Substitutions in a minibinder for the manganese transport regulator

The target is the manganese transport regulator.

Target sequence: MTVSELTASAQDYLKMIWSSTEWAEAPITVGAMAERMAVKPSTVSDGIRRLAKQGLVTHAPYGSIELTPAGRAHAVEMVRRHRLLETFLVQILGYGWDEVHDEAEILEHAVSDTMIRRIDEKLGHPTRDPHGDPIPSGDGLPHPPQGDPLTSVEPEQTVTITRISDADPDMLRYFTQLGLGPDTRLQVLAHRPYADVTTIRVGDRDVDLGPSAAESIWVVAN

Starting binder sequence: GEAARRRQHRINRRAATRFLLRLFRLIAALRRQGERAGGPGGAAFIRKVDDRSFEILDLIRIFAWEPPPAEAQRRHDEISRLLKELAAML

A model of the two together, with the target as the first chain:
Amino acid sequence: MTVSELTASAQDYLKMIWSSTEWAEAPITVGAMAERMAVKPSTVSDGIRRLAKQGLVTHAPYGSIELTPAGRAHAVEMVRRHRLLETFLVQILGYGWDEVHDEAEILEHAVSDTMIRRIDEKLGHPTRDPHGDPIPSGDGLPHPPQGDPLTSVEPEQTVTITRISDADPDMLRYFTQLGLGPDTRLQVLAHRPYADVTTIRVGDRDVDLGPSAAESIWVVAN
Amino acid sequence: GEAARRRQHRINRRAATRFLLRLFRLIAALRRQGERAGGPGGAAFIRKVDDRSFEILDLIRIFAWEPPPAEAQRRHDEISRLLKELAAML
């Protein structure tokens, strides 16, 4: 069975289950899935039951939803499709990195494996998408996320942004205005907890980031 | 000017996305048809679909970055025609 033989909703569920733990340790719940998909929890529960019958997930009563090896393989393939399409939209078609998520969500359900392979070749086998998220390899092996939260960096350190969360398109537009993105070098000047501000230096500018903005950024040491 | 070029690029990007969605949906339907037929005839049909699809994809890429409005319109019409020809293979 290939991932293309699954329904669009099944593809979305598998992708969501896998990606929810990529940068966090907590498994996703039926309630969280229902909220993100704007459907009733009973609709998600029915979908999860069907995936379990297909051998793609396990779901203990009152327990977490976990992927089987087969379910993980399909989930990783959908994540790969999504991130390659985002990269194609930005690099080849000139989309803004704040615009690509919803478009990729639509396109990923329609694209063939052959077309994805050609897109990957045309892009030069990219390892990260426009937000810095790792693109799983063609053999289905995911790459672990790299970096630490900006908020954990000690003052005076110089770091490079590896990834910015794409959860909030308005935040991405804000970062564009600030000149922040993957591979941007910056120095953490201070964490000011009583003002809810992290101050960074980018080039010759000092920038204050509120908690939600600072929490969206992952970095590596220089 | 530069503002006009940026506006034209946004127009072209919106159209390019609609072309991509049409293309990918056509590929999915046509490949299912070839898989259902099976054998060397099915395989040859799928190869034809893929080859035409790659040509259309390259034109969509060029179109997305085409700066002059007249040239952009010509490419738009060409892509539209090729997508109709592909759809006629159903």

All structures and changes in binding described here are computed predictions, unconfirmed by measurement.

1. What does p.Leu57Ser/p.Arg61Lys do to the starting binder? In its second helix, Leu57 rests against target Phe88 and Met115, while Arg61 touches target Ile92 near Lys122. The variant scores far below the start. Lys61 keeps arginine's contacts, but Ser57 has no stable partner, so lost hydrophobic packing may be responsible, though neither substitution is tested alone.

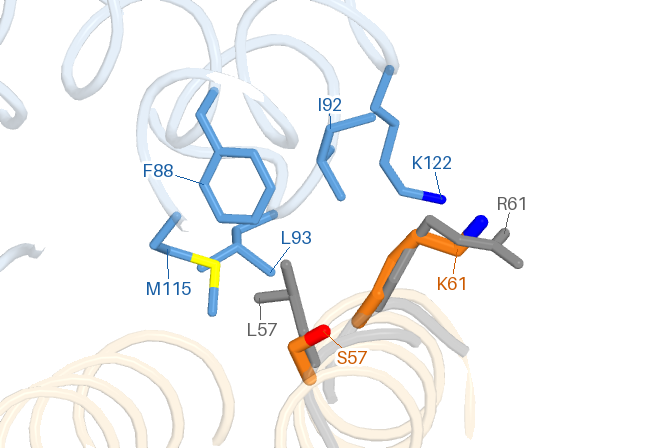
Binder p.Leu57Ser/p.Arg61Lys, with old side chains gray, new ones orange, and target residues including Phe88, Ile92 and Met115 blue. In every panel, a dashed line is a polar contact in that particular model; only those that persist from model to model count as bonds in the text.

2. How does p.Leu21Ile fare? Leu21, in the binder's first helix, lies against target Ile106 and Leu107. The variant comes out behind in the prediction. Ile21 reaches the same pair, so the contacts leave the difference unexplained.

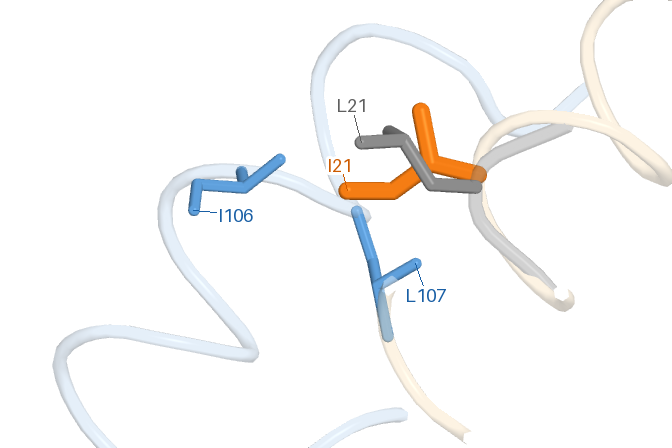
Binder p.Leu21Ile beside target Ile106 and Leu107.

3. What follows from p.Arg13Tyr/p.Phe24Val in the first helix? Binder Arg13 lies along target Leu93, hydrogen-bonds to Gly94 and Tyr95, and forms a salt bridge with Glu99. Binder Phe24 sits among target Leu85, Leu107, Ala110, Val111 and Met115. The pair is expected to reduce affinity sharply. No reliable bound arrangement emerges, perhaps because two well-connected side chains go at once.

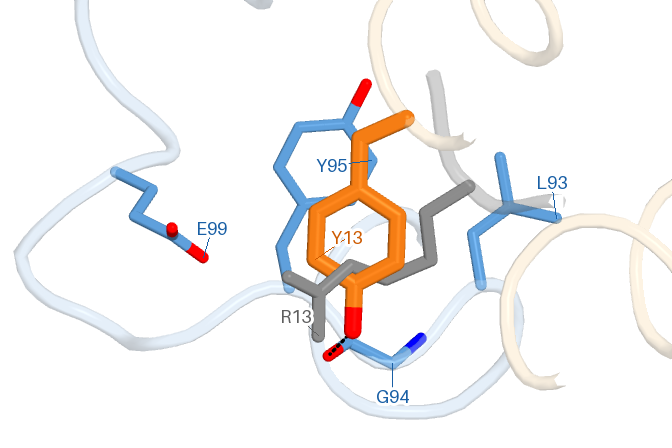
Binder p.Arg13Tyr with target Leu93, Gly94, Tyr95 and Glu99.

4. Does p.Asp50His make a difference? Asp50, in the binder's second helix, only grazes target Thr114. The variant scores about level with the running best and is not kept. His50 makes fuller contact with Thr114, apparently to little benefit.

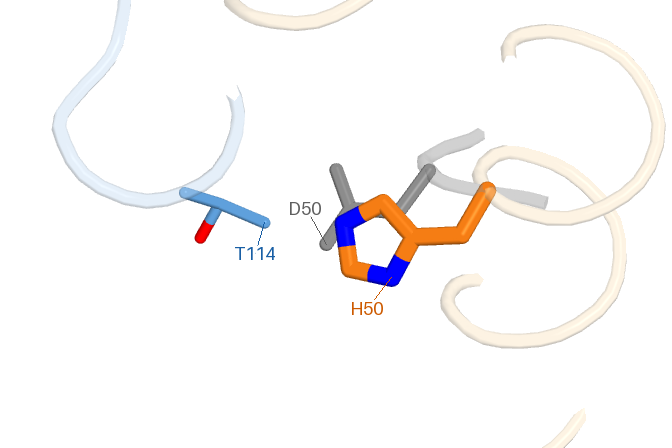
Binder p.Asp50His next to target Thr114.

5. What happens with p.Phe24Lys? The binder's phenylalanine ring occupies the nonpolar patch around target Leu85, Leu107 and Met115. This variant falls far behind in the prediction. It cannot be placed on the target with confidence, plausibly because lysine gives up the ring's packing and brings a charge into greasy surroundings.

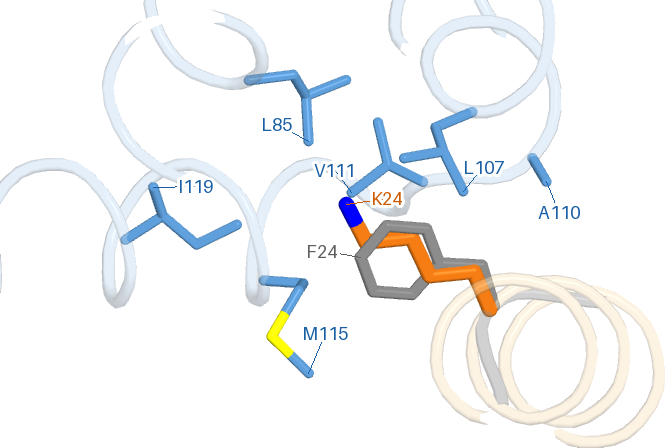
Binder p.Phe24Lys, laid onto the earlier design's pose, among target residues including Leu85, Leu107 and Met115.

6. What is the effect of p.Arg61Tyr? Binder Arg61 touches target Ile92, with its positive charge near that of Lys122. The variant scores below the running best. Tyr61 still meets Ile92, and binder Asp58 gains a salt bridge to target Arg118. These contacts do not explain the drop, but removing the like-charge pairing is evidently not enough.

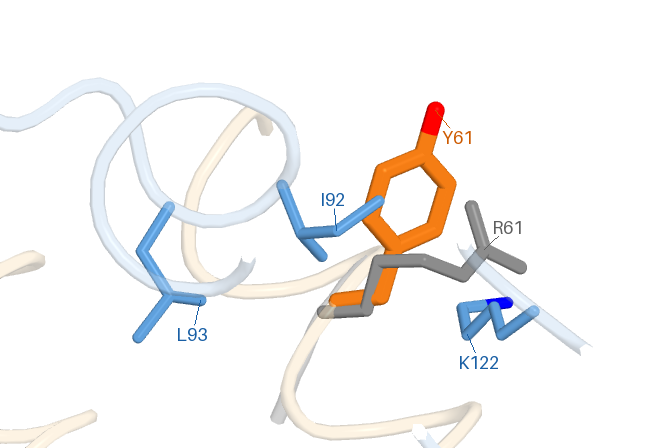
Binder p.Arg61Tyr with target Ile92, Leu93 and Lys122.

7. How does p.Ala64Arg compare? Ala64, in the binder's second helix, sets its methyl group against target Leu93. The substitution is expected to reduce affinity greatly. The modelled complex is uncertain, and a long, charged side chain may simply not fit here.

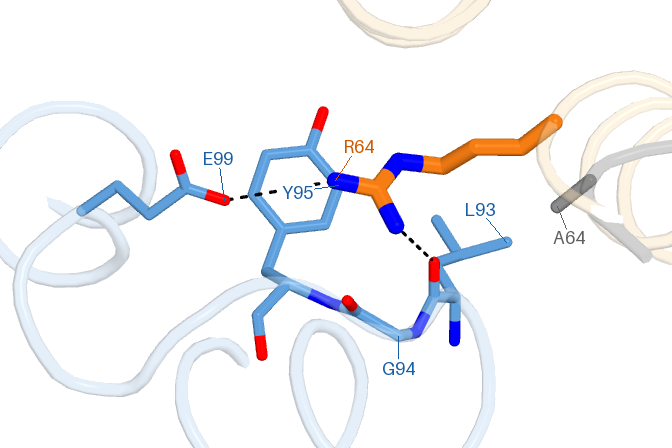
Binder p.Ala64Arg near target Leu93, Gly94, Tyr95 and Glu99.

8. What comes of p.Ser53Tyr/p.Trp65Phe in the second helix? Binder Ser53 brushes target Met115, while Trp65 covers target Ile92, Leu93 and Gly94 and hydrogen-bonds to the Ile92 backbone. The variant scores far below the running best and has no dependable placement. Phenylalanine lacks tryptophan's ring NH donor, and tyrosine might crowd position 53, so either could contribute.

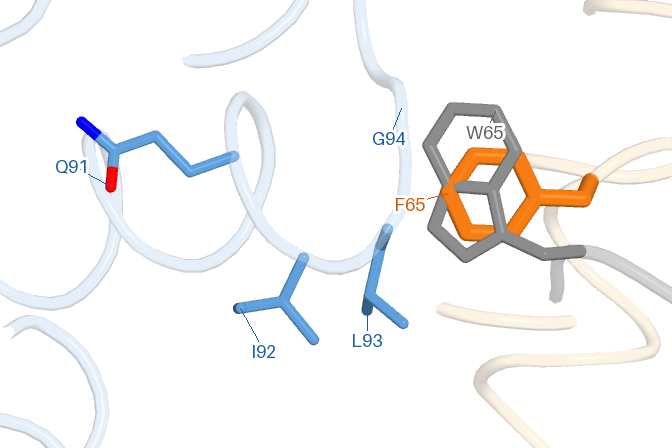
Binder p.Trp65Phe beside target Gln91, Ile92, Leu93 and Gly94.

9. What does p.Phe24Val do on its own? Binder Phe24 spans the hydrophobic patch that includes target Leu107, Val111 and Met115. The variant comes out far behind in the prediction, with its binding geometry unresolved. Since valine and lysine both fare poorly, the site probably needs bulk as well as nonpolar character.

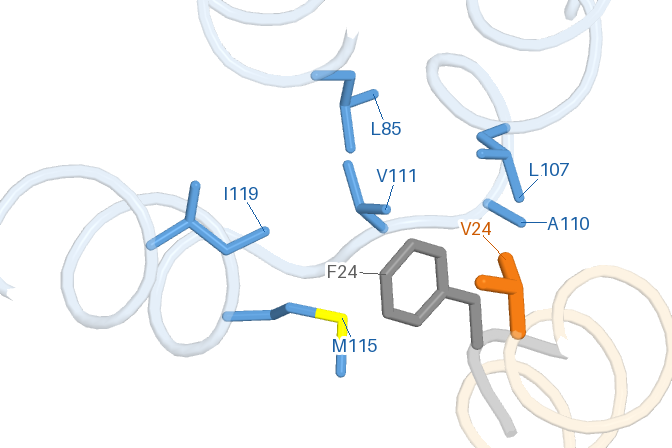
Binder p.Phe24Val among target residues including Leu107, Val111 and Met115.

10. Where does p.Ala16Lys rank? Ala16, in the binder's first helix, makes only glancing contact with target Leu93. The variant scores far below the running best. Lys16 leans on Leu93 and hydrogen-bonds to its backbone, and binder Ile60 also meets Leu93. However, binder Trp65 loses its hydrogen bond to target Ile92 and its packing against Leu93 and Gly94, which likely outweighs the gains.

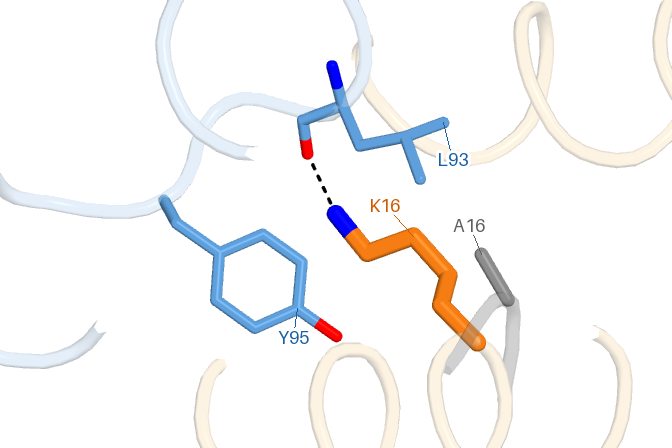
Binder p.Ala16Lys with target Leu93 and Tyr95.

11. What about p.Arg13Asp/p.Arg61Trp? Binder Arg13 pairs with target Glu99, and binder Arg61 rests on target Ile92. Together the substitutions are expected to reduce affinity steeply, and no trustworthy complex is modelled. Aspartate could repel Glu99 and tryptophan could fit awkwardly, but their effects cannot be separated.

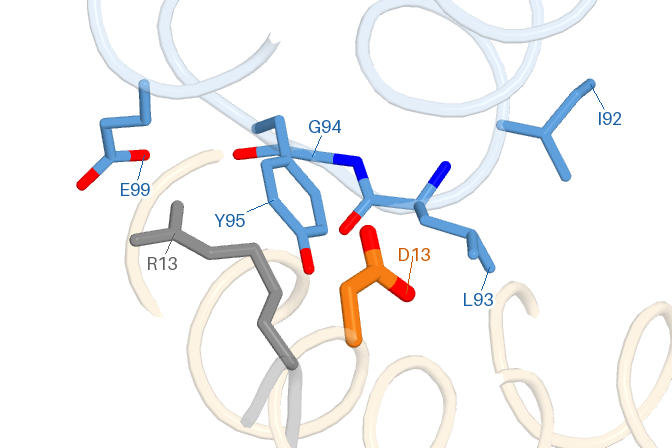
Binder p.Arg13Asp near target residues including Gly94, Tyr95 and Glu99.

12. How does the binder respond to p.Ile60Phe? Its second-helix Ile60 just reaches target Leu93. In the prediction, the variant comes out behind. Phe60 makes no fuller contact, and binder Trp65 loses its hydrogen bond to the target Ile92 backbone, suggesting that the ring disturbs the nearby fit.

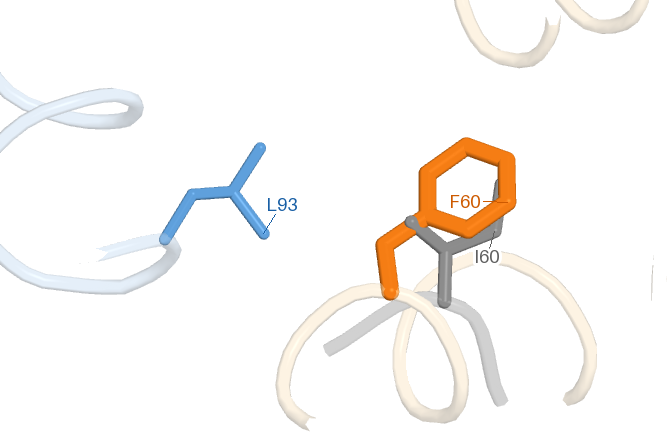
Binder p.Ile60Phe next to target Leu93.

13. What does p.Thr17Val/p.Leu21Arg change in the first helix? Binder Thr17 hydrogen-bonds to target Tyr95, and binder Leu21 contacts target Ile106 and Leu107. The variant scores far below the running best, still the starting binder. Val17 touches target Glu103 but lacks the hydroxyl for that bond, while Arg21 only skims leucine's partners. Both losses may matter.

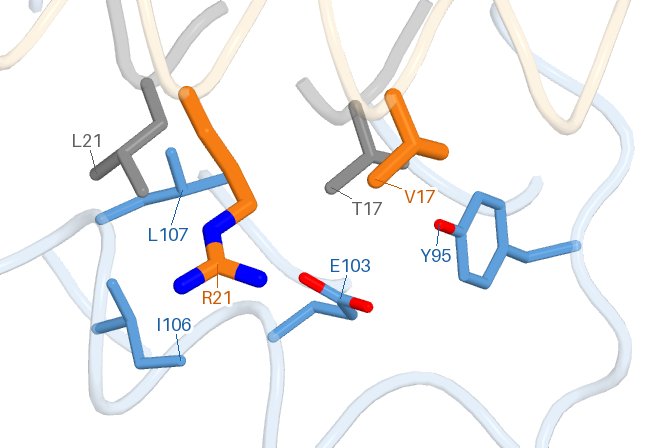
Binder p.Thr17Val/p.Leu21Arg with target Tyr95, Glu103, Ile106 and Leu107.

14. How does p.Phe54Gln turn out? Phe54, in the binder's second helix, lies against target Thr114, Met115 and Arg118. The variant comes out far ahead in the prediction and becomes the running best. Gln54 holds no consistent target contact, but binder Arg13 gains packing against target Glu99, and binder Thr17 gains a backbone hydrogen bond to target Tyr95. Removing the ring may let the binder settle better elsewhere.

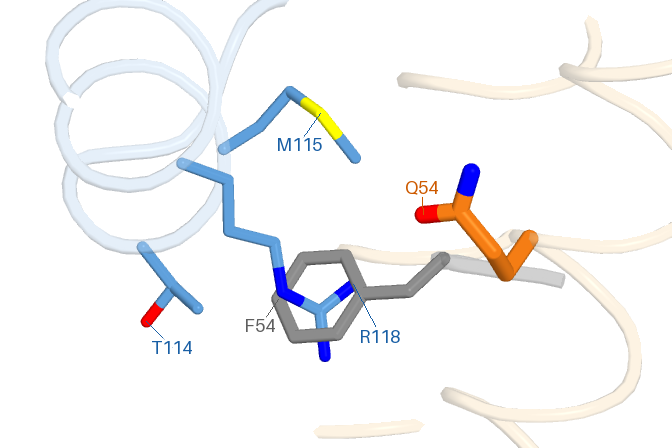
Binder p.Phe54Gln beside target Thr114, Met115 and Arg118.

15. With Gln54 in place, what does p.Arg13Met/p.Arg61Ile do? Binder Arg13 now engages target Tyr95 and Glu99, and binder Arg61 touches target Ile92 and Leu93. The pair is expected to enhance affinity and is kept. Met13 lies along target Leu93, Gly94 and Tyr95, while Ile61 meets target Phe88, Ile92 and Lys122. Binder Arg10 takes over the Glu99 salt bridge, binder His9 hydrogen-bonds to the Leu93 backbone, and binder Leu20 reaches Phe88. Binder Thr17 loses its backbone bond to Tyr95 and its contacts with target Glu103. Nonpolar side chains plausibly suit these largely hydrophobic surfaces, though neither substitution can be credited alone.

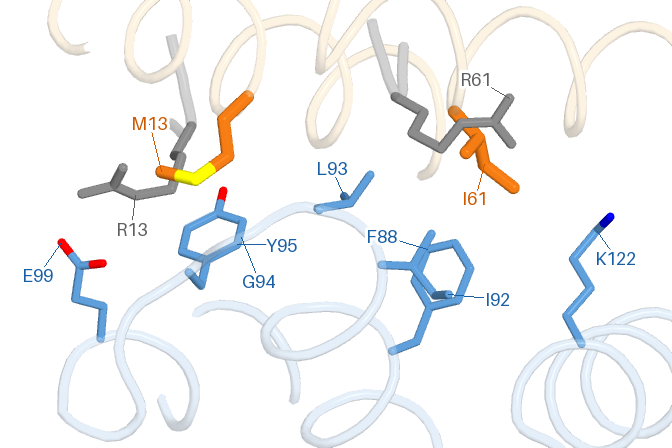
Binder p.Arg13Met/p.Arg61Ile among target residues including Phe88, Ile92, Leu93 and Tyr95.

The best design overall carries p.Arg13Met/p.Phe54Gln/p.Arg61Ile and scores far above the start, with a confidently predicted interface.

Final binder sequence: GEAARRRQHRINMRAATRFLLRLFRLIAALRRQGERAGGPGGAAFIRKVDDRSQEILDLIIIFAWEPPPAEAQRRHDEISRLLKELAAML

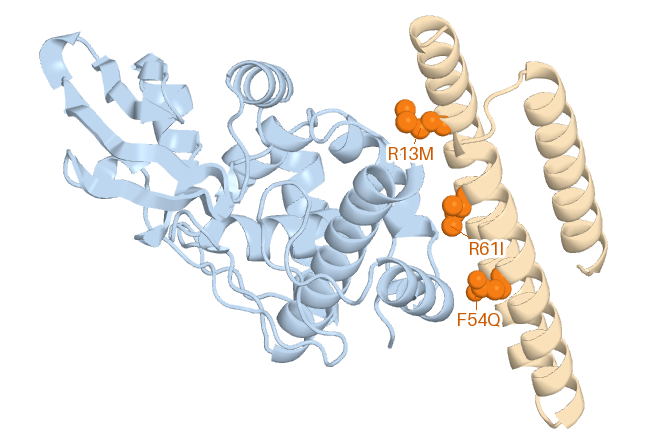
The whole final complex, with the target pale blue, the binder pale orange and side chains that differ from the start as orange spheres.

The predictions favor a binder that covers the target's hydrophobic helical surface with a large nonpolar ring at binder position 24, leucine at 21 and, as a pair, Met13 and Ile61. Polar links surround this packing: binder Trp65 to the target Ile92 backbone, Thr17 to target Tyr95, Arg10 to target Glu99 and Asp58 to target Lys122. At binder position 54 they prefer glutamine, which hydrogen-bonds to target Arg118 in the final model, over phenylalanine. They disfavor valine or lysine at 24, long positive side chains in place of Ala16 or Ala64, phenylalanine at 60, tyrosine at 61, and changes that cost Trp65 its hydrogen bond.